Side-chain swaps in a minibinder against a bacterial CHRD domain-containing protein

The target is a bacterial CHRD domain-containing protein: MTPLPTLFRASLLATAMVFAGCSSTPMMNATPTTMATQTFRATLSAAAEVPSNASPGTGTMEATFDKGSSVLKWRVTYSGLTGPATMAHFHGPAMPGANAGVVVPFPSAASPAEGSATLTPAQVTDLMAGKWYVNIHTAQNPGGEIRGQVLAN

The starting binder is: MELVLLTKTKKGTYFIWQDENGNQYIAAQGKLYIFDADNNFVKIIDLKSFEAEDIEYVIKELQ

Computed backbone of the complex, before any changes:
């Protein structure tokens, strides 16, 4: 199933002039102004951590990136951790199986862990390339308990 | 050694330093979390002061 391009936001910045009856109609370029967005998802698991661990915890992340403002907004939900989450972050750049430093800390790690941040161009490049991951830390797993690569969807 | 992030959260100020070898030091909620250059967790230290200069002194003592 191929998704159709969605043009659900339109701003009319052009005037259509239509003369009924007996005159030629000028061709109008209606260029709606839309705020382009890109969505992302991650599936978080202990197996995806580096090093992996035996936690039964799982989670999911949804995020939207507004290309006009460079603002990323995210929401992570999770369950089954070995204890309360102590920290949560985006990290990058790294592919699955490698670690990287913190690029965006979360303002709160408790589920639902939500936030927003304005990204730099370098951060946007890495994010769009699939080189960010999200993870949740706990006291038992201070290096990270569950992790998922952040992928465009 | 460089302070690479300073922000405020509901739980207080959040600092991140990175040293010349790539180790990261995260100060949050009265603790210093230490990660090596490969981002492996090393240890946690309880902080007596949350002033940036005092935290930097603690980090320098670790090096």
């Amino acid at each position: 199933m191929t998704p159709l391009p969605t043009l659900f936001r339109a701003s009319l910045l052009a005037t259509a002039m239509v003369f009924a009856g007996c005159s030629s109609t000028p061709m109008m370029n209606a260029t709606p102004t839309t705020m382009a967005t890109q969505t992302f998802r991650a599936t978080l698991s202990a197996a995806a951590e580096v090093p992996s661990n035996a936690s039964p915890g799982t989670g999911t992340m949804e995020a939207t990136f507004d290309k006009g403002s460079s603002v990323l907004k995210w929401r992570v939900t999770y369950s089954g951790l070995t204890g309360p989450a102590t920290m949560a972050h985006f990290h990058g750049p790294a592919m699955p199986g490698a670690n990287a430093g913190v690029v965006v800390p979360f303002p709160s790690a408790a589920s639902p862990a939500e936030g927003s941040a304005t990204l730099t161009p370098a951060q946007v490049t890495d994010l769009m390339a699939g080189k960010w991951y999200v993870n949740i830390h706990t006291a038992q797993n201070p290096g990270g308990e569950i992790r998922g690569q952040v992928l465009a969807n | 050694m460089e302070l690479v992030l300073l922000t405020k959260t509901k739980k207080g100020t959040y600092f991140i330093w990175q040293d010349e070898n790539g180790n990261q030091y995260i100060a949050a909620q009265g603790k210093l979390y230490i990660f090596d250059a490969d981002n492996n967790f090393v240890k946690i230290i309880d902080l007596k002061s949350f002033e940036a200069e005092d935290i930097e002194y603690v980090i320098k003592e670790l090096q």

Every structure and outcome here is computed, so each verdict comes from a prediction and none from a measurement.

1. Binder Phe41 sits in a loop, resting against target Pro142. Is binding lost with Phe41→Trp? Yes, predicted binding declines, and the starting design remains the running best. The variant cannot be placed reliably on the target. Tryptophan is still aromatic, so its larger double ring may be too bulky for this spot.

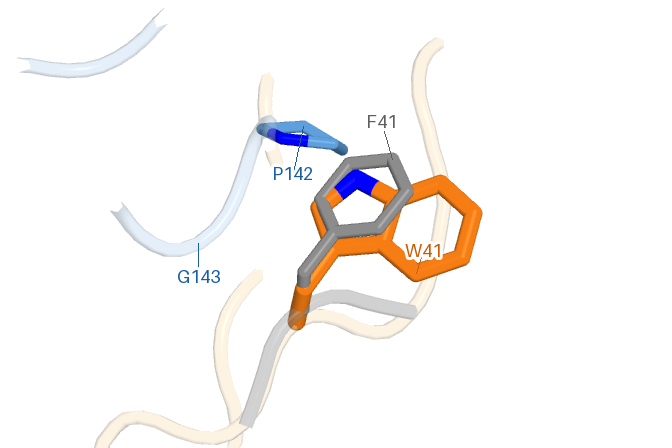
Phe41→Trp, with the old side chain in gray, the new one in orange, and target Pro142 and Gly143 in blue. In every panel, a dashed line is a polar contact in that particular model; the description keeps to bonds found in a majority of the models.

2. Binder Gln24, in the third strand, hydrogen-bonds to the backbone of target Val102, while binder Phe41 meets target Pro142. What does Gln24→Met/Phe41→Val do to affinity? It sharply reduces predicted affinity, leaving no dependable bound structure. Methionine lacks glutamine's amide and valine lacks phenylalanine's broad ring, so either swap could be responsible.

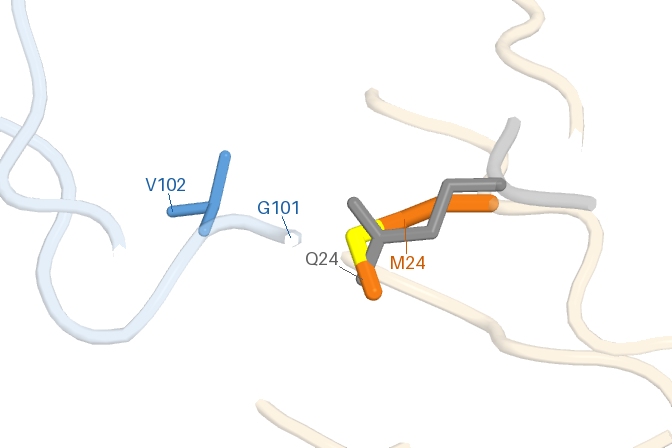
Gln24→Met beside target Gly101 and Val102.

3. Binder loop residue Asn39 touches target Asn99 and Ala100, hydrogen-bonding to the latter's backbone. What's Asn39→Tyr likely to do to binding? The prediction is that it enhances it, and this becomes the running best. Tyr39 gives up the hydrogen bond but extends its contact to target Gly101, and binder Phe41 now reaches target Gly143. The broader packing may outweigh the lost bond.

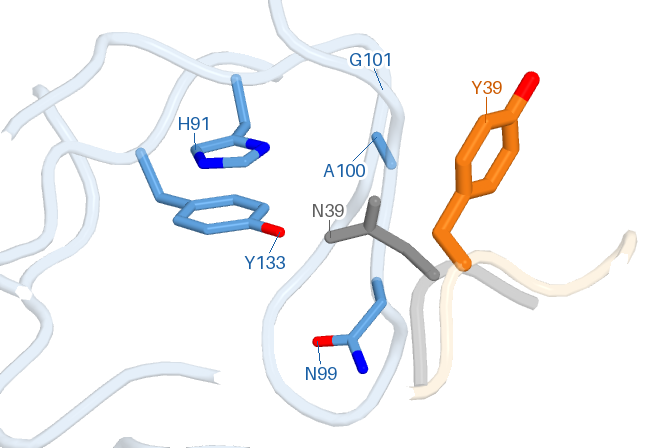
Asn39→Tyr with target His91, Asn99, Ala100, Gly101 and Tyr133.

4. Binder Tyr39 now lies along target Asn99, Ala100 and Gly101, whereas Tyr57, in the binder's helix, has no lasting target contact. How does Tyr39→Gly/Tyr57→Glu affect affinity? Predicted affinity increases greatly, and both swaps carry forward. Gly39 only grazes the target loop. Binder Ile16 gains target Pro105, and binder Gln24 meets target Gly101 while bonding to the Val102 backbone. Binder Leu5 lets go of target Pro105, and binder Thr9 and Lys10 of target Pro107. A small, flexible glycine may let the strands settle differently, though Glu57 could also contribute.

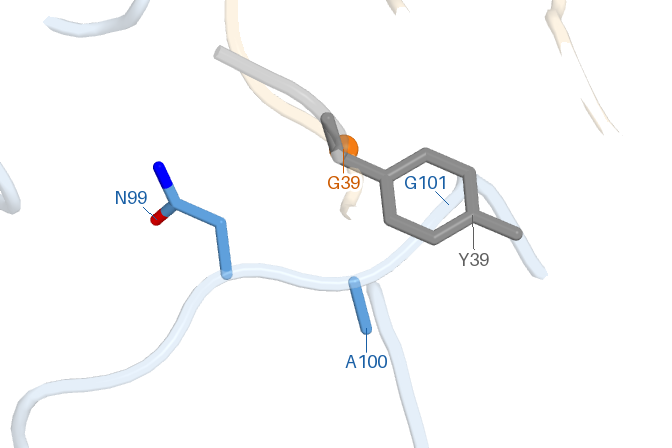
Tyr39→Gly beside target Asn99, Ala100 and Gly101.

5. Binder Phe41 covers target Pro142 and Gly143. Is binding lost with Phe41→Ile? Yes, modelled binding declines. Ile41 touches the same pair and binder Ala28 gains target Met87, but binder Gln29 loses its hydrogen bond to the backbone of target Thr86. A flat ring probably fits the proline and glycine surface better than a branched chain does.

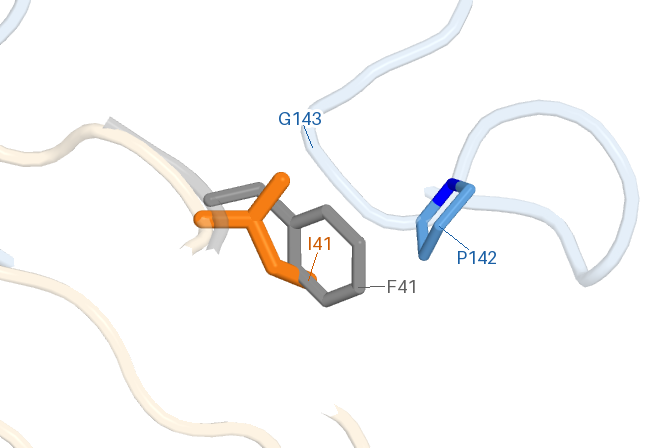
Phe41→Ile beside target Pro142 and Gly143.

6. Binder Ile26, in the third strand, leans on target Met87, and binder Phe41 on target Pro142 and Gly143. What does Ile26→Val/Phe41→Thr do to affinity? It greatly reduces computed affinity, and the binder's placement becomes uncertain. Both swaps remove nonpolar surface, which plausibly loosens two parts of the interface at once.

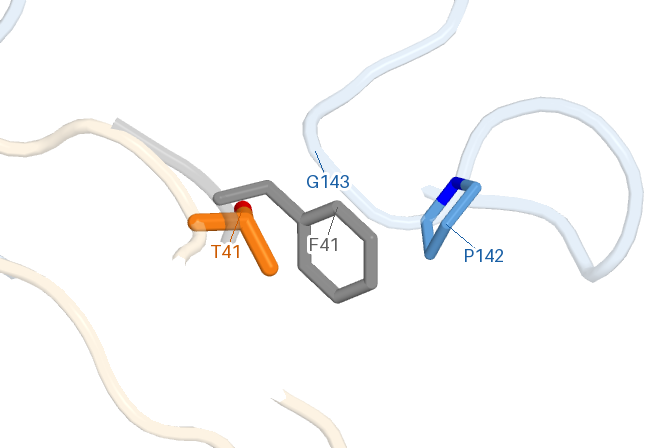
Phe41→Thr beside target Pro142 and Gly143.

7. In the binder's loops, Gln29 hydrogen-bonds to the backbone of target Thr86, Asn40 hydrogen-bonds to target Asn99, and Phe41 covers target Pro142 and Gly143. What's Gln29→Arg/Asn40→Asp/Phe41→Ile likely to do to binding? It is expected to diminish it severely, and no trustworthy complex emerges. Ile41 is unfavorable alone, and putting charges in place of two neutral hydrogen-bonding groups may add to the cost.

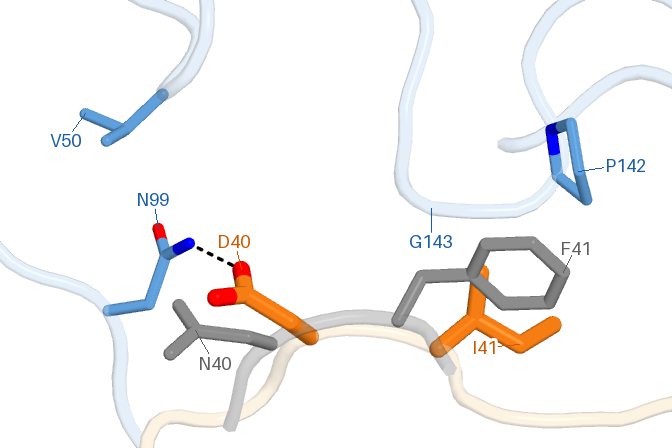
Phe41→Ile and Asn40→Asp with target Val50, Asn99, Pro142 and Gly143.

8. Binder Thr7, in the first strand, touches target Pro105, and binder Phe35, in the fourth, touches target His137. Binder Gly39 skims target Asn99 through Gly101. How does Thr7→Tyr/Phe35→Tyr/Gly39→Met affect affinity? Predicted affinity decreases steeply. The binder shifts: Tyr7 meets target Pro105 and Pro107, Tyr35 hydrogen-bonds to the backbone of target Pro142, and Met39 presses on the loop that glycine skimmed. Among other losses, binder Tyr14 no longer bonds to target His89. Added bulk may displace the binder, but no single swap can be blamed.

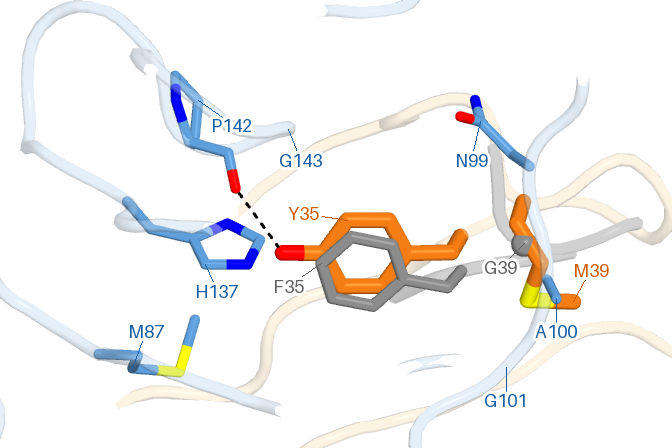
Gly39→Met and Phe35→Tyr with target Met87, Asn99 through Gly101, His137, Pro142 and Gly143.

9. Binder loop residue Tyr14 lies against target Met87 and Pro105 and hydrogen-bonds to target His89, while binder Ile26 also touches Met87. Is binding lost with Tyr14→Leu/Ile26→Glu? Yes, predicted binding declines sharply. Leu14 hardly reaches target Pro105 and Phe106. Glu26 contacts Met87 and bonds to His89, but binder Tyr33 and Ile44 leave target Pro142. The new bond probably cannot repay losing a ring and placing a charge beside methionine.

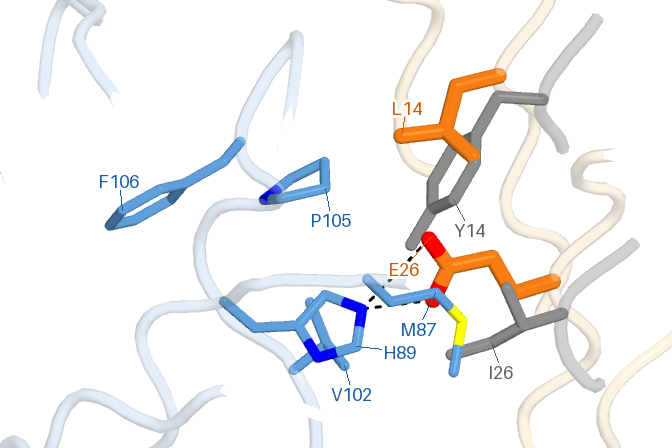
Ile26→Glu and Tyr14→Leu with target Met87, His89, Val102, Pro105 and Phe106.

10. Binder Tyr14 engages target Met87, His89 and Pro105, binder loop residue Asp38 brushes target Asn99 and Ala100, and binder Ile44, in the fifth strand, meets target Pro142. What does Tyr14→Asn/Asp38→Pro/Ile44→Glu do to affinity? It reduces predicted affinity. Asn14 hydrogen-bonds to the backbone of target Phe106, Pro38 makes a backbone-to-backbone bond with target Ala100, and Glu44 scarcely touches Pro142. These polar links seem too little to replace the lost packing.

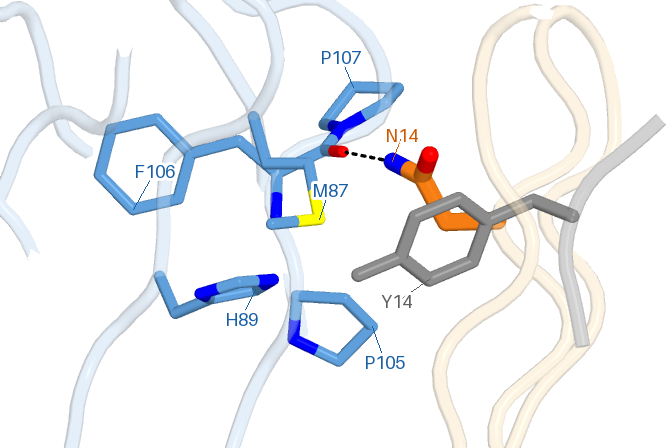
Tyr14→Asn with target Met87, His89, Pro105, Phe106 and Pro107.

11. Binder Gln24 touches target Gly101 and bonds to the Val102 backbone, while its strand neighbor Ile26 rests on target Met87. What's Gln24→Leu/Ile26→Met likely to do to binding? It is predicted to diminish it greatly, with no reliable bound arrangement to inspect. Leucine's side chain cannot hydrogen-bond, which is a plausible cause, although Met26 may share the responsibility.

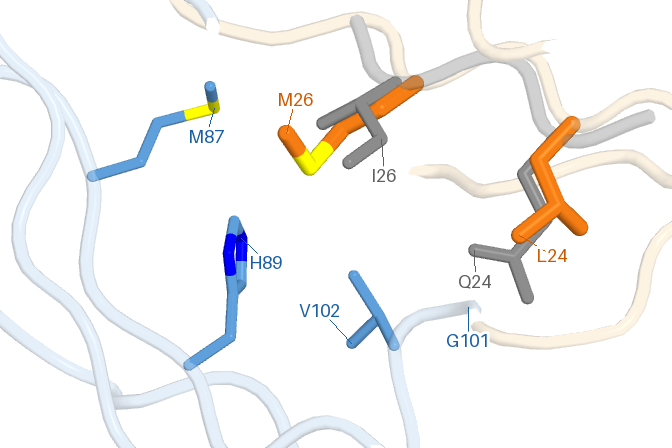
Ile26→Met and Gln24→Leu, with the variant laid onto the earlier design's pose, beside target Met87, His89, Gly101 and Val102.

12. Binder Gln24 still lies against target Gly101 and bonds to the backbone of target Val102. How does Gln24→Met alone affect affinity? Computed affinity decreases greatly. Met24 touches Val102 without the hydrogen bond. Binder Leu5 gains target Pro105, but binder Ile16 loses Val102 and binder Tyr33 loses target Pro142. Since methionine is close to glutamine in size, the amide is probably what matters: exposed backbone suits a polar partner.

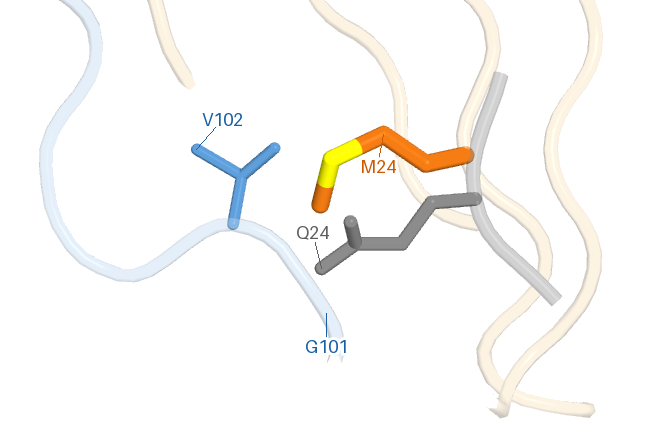
Gln24→Met with target Gly101 and Val102.

13. Binder Ala28, in the third strand, just reaches target Met87, binder Phe35 rests on target His137, and binder Asn40 bonds to target Asn99. Is binding lost with Ala28→Met/Phe35→Asn/Asn40→Ser? Yes, modelled binding declines steeply. The binder docks differently, with Met28 on target Pro105 and Pro107. Asn35 only brushes target His89 and Val102, and Ser40 target Pro142 and Gly143. Together, the swaps appear to undermine the earlier docking arrangement.

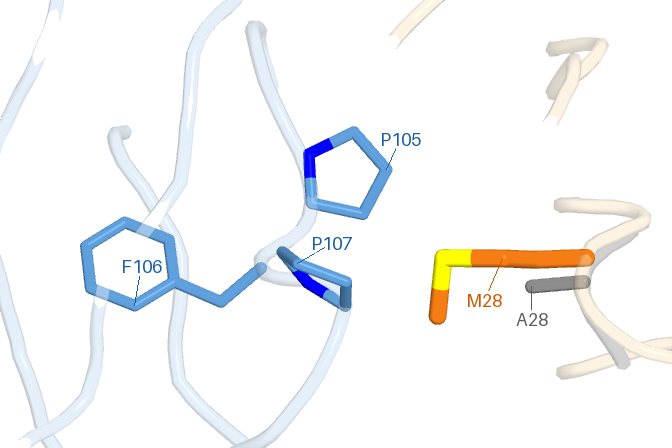
Ala28→Met, with the old binder laid onto the new pose, beside target Pro105, Phe106 and Pro107.

14. Binder Gly39 sits lightly by target Asn99 through Gly101, and binder Ile44 contacts target Pro142. What does Gly39→Tyr/Ile44→Val do to affinity? It reduces predicted affinity. Tyr39 lies along the target loop again, and the shorter Val44 has no lasting contact. Binder Ile16 leaves target Pro105, and binder Gln24 loses both its target Gly101 contact and its backbone hydrogen bond. This largely reverses the rearrangement of trial 4, hinting that glycine helps seat Gln24, though Val44 clouds the comparison.

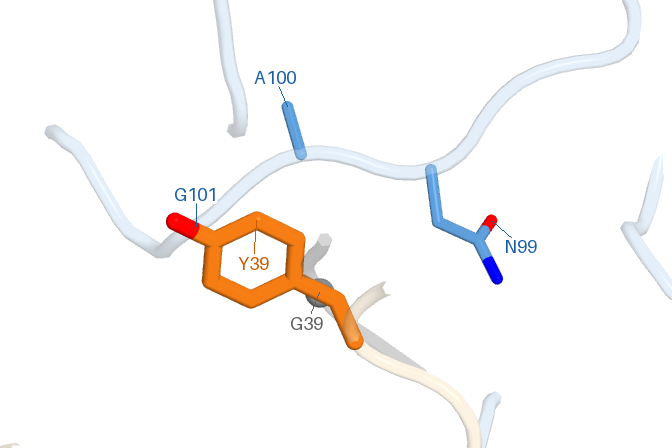
Gly39→Tyr beside target Asn99, Ala100 and Gly101.

15. Binder Thr7 rests against target Pro105. What's Thr7→Tyr likely to do to binding by itself? It is predicted to enhance it, and the swap joins the running best. Tyr7 keeps the same partner, and its aromatic face probably matches the proline ring better than threonine can. The decline in trial 8 therefore seems to stem from the other swaps or from the combination.

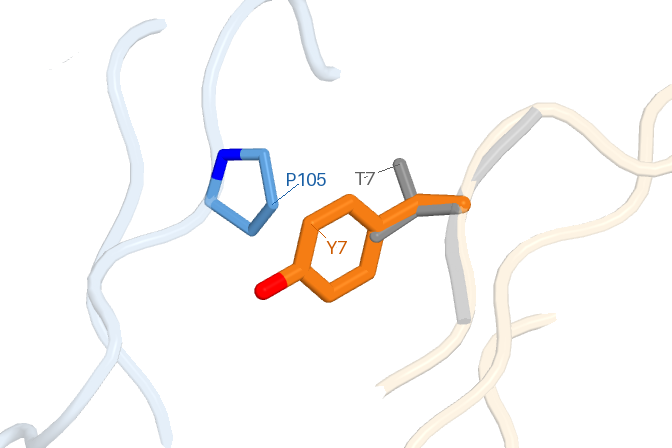
Thr7→Tyr beside target Pro105.

16. Binder Ile16, in the second strand, touches target Val102 and Pro105. Binder Val4, in the first strand, and Ala37, in a loop, have no consistent target contact. How does Val4→Thr/Ile16→Leu/Ala37→Lys affect affinity? Predicted affinity increases, and all three swaps carry forward. Leu16 keeps only Val102, while Thr4 and Lys37 stay off the interface. The contacts do not explain the gain, and no one swap can take the credit.

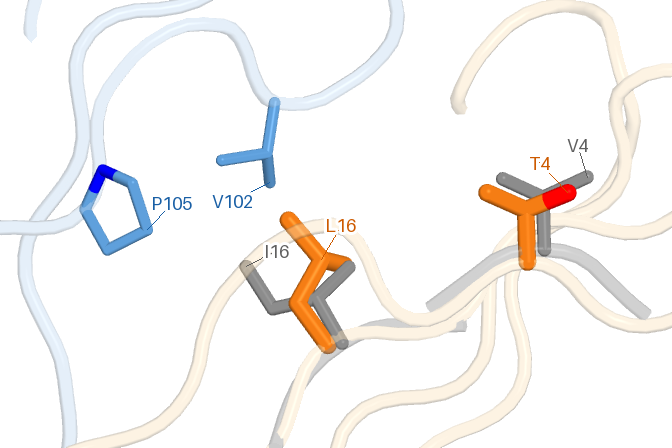
Ile16→Leu and Val4→Thr with target Val102 and Pro105.

17. Binder Lys8, in the first strand, has no regular target partner. Binder Tyr14 engages target Met87, His89 and Pro105, and binder Phe41 covers target Pro142 and Gly143. Is binding lost with Lys8→Arg/Tyr14→Phe/Phe41→Ser? Yes, predicted binding declines severely, and the binder has no convincing placement. Phe14 lacks the hydroxyl for bonding to His89 and Ser41 has no ring, so either loss could matter.

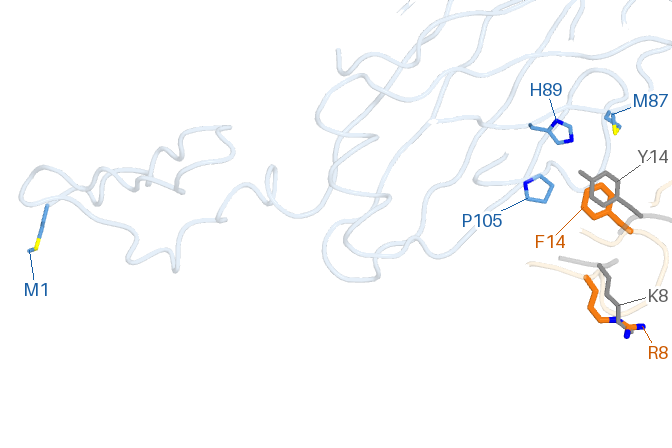
Tyr14→Phe and Lys8→Arg with target Met1, Met87, His89 and Pro105.

18. Binder Leu16 touches target Val102, binder Ile26 touches target Met87, and binder loop residue Lys11 makes no lasting contact. What does Lys11→Arg/Leu16→Tyr/Ile26→Arg do to affinity? It greatly reduces computed affinity. Arg11 stays free, Tyr16 spreads over target Met87, His89, Val102 and Pro105, and Arg26 meets Met87 and His89. Tyr16 takes over the His89 hydrogen bond from binder Tyr14, which moves toward target Thr86 and Pro107. The larger side chains may be crowding out a better arrangement.

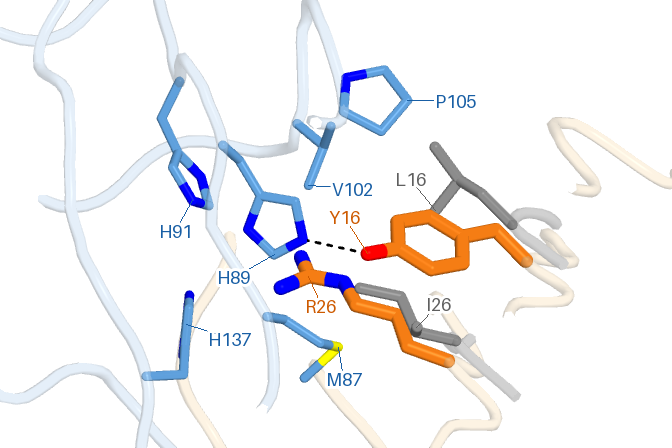
Leu16→Tyr and Ile26→Arg with target Met87, His89, His91, Val102, Pro105 and His137.

19. Binder Lys11 has no settled partner on the target. What's Lys11→Asn likely to do to binding? Likely nothing: predicted binding is about the same, and the running best keeps lysine. Asn11 finds no partner either, as fits a polar swap in a loop outside the interface.

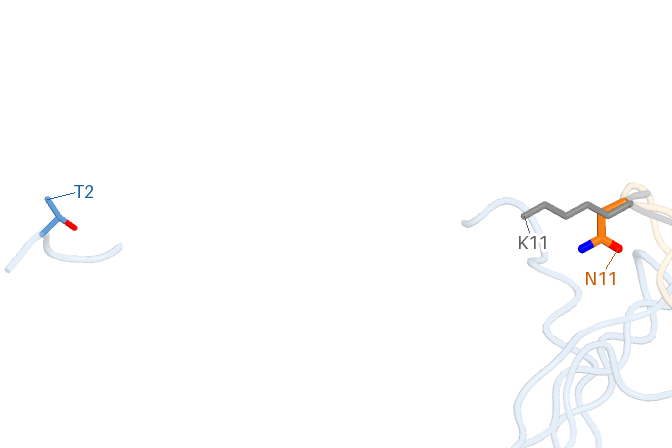
Lys11→Asn with target Thr2.

The overall best design comes from trial 16 and is predicted to bind far better than the start. It carries Val4→Thr/Thr7→Tyr/Ile16→Leu/Ala37→Lys/Asn39→Gly/Tyr57→Glu.

Its sequence is: MELTLLYKTKKGTYFLWQDENGNQYIAAQGKLYIFDKDGNFVKIIDLKSFEAEDIEEVIKELQ

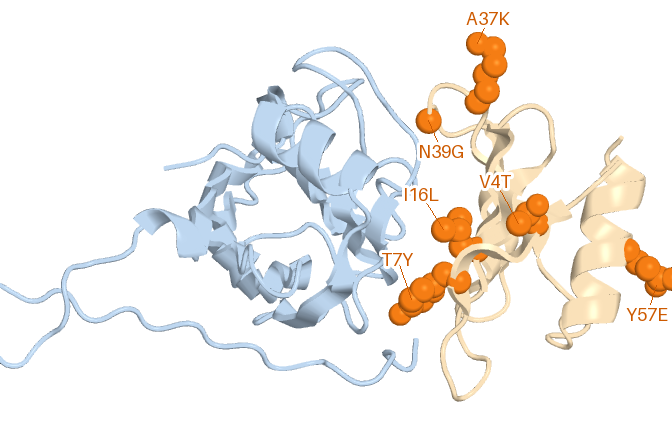
The whole final complex, with the target in pale blue, the binder in pale orange, and side chains that differ from the start as orange spheres.

What does this target want from a binder? The predictions favor aromatic rings against its prolines and well-placed hydrogen bonds beside them. Single swaps give the clearest evidence: binder Phe41 on target Pro142 and Gly143 outperforms tryptophan and isoleucine, binder Tyr7 on target Pro105 outperforms threonine, and binder Gln24, bonded to the backbone of target Val102, far outperforms methionine.

With less certainty, because the swaps come in groups, the predictions favor binder Tyr14 bridging target Met87, His89 and Pro105, and medium-sized nonpolar side chains at binder positions 16, 26 and 44, facing target Val102, Met87 and Pro142 respectively. They also favor glycine at binder position 39, binder Phe35 against target His137, and the neutral amides of binder Gln29 and Asn40 for bonding to target Thr86 and Asn99.

The predictions argue against removing the amide at binder position 24, replacing the rings at 14 and 41, or putting a charge at 26. Extra bulk and new contacts appear to be a poor trade when they pull Tyr14 or Gln24 away from their hydrogen bonds.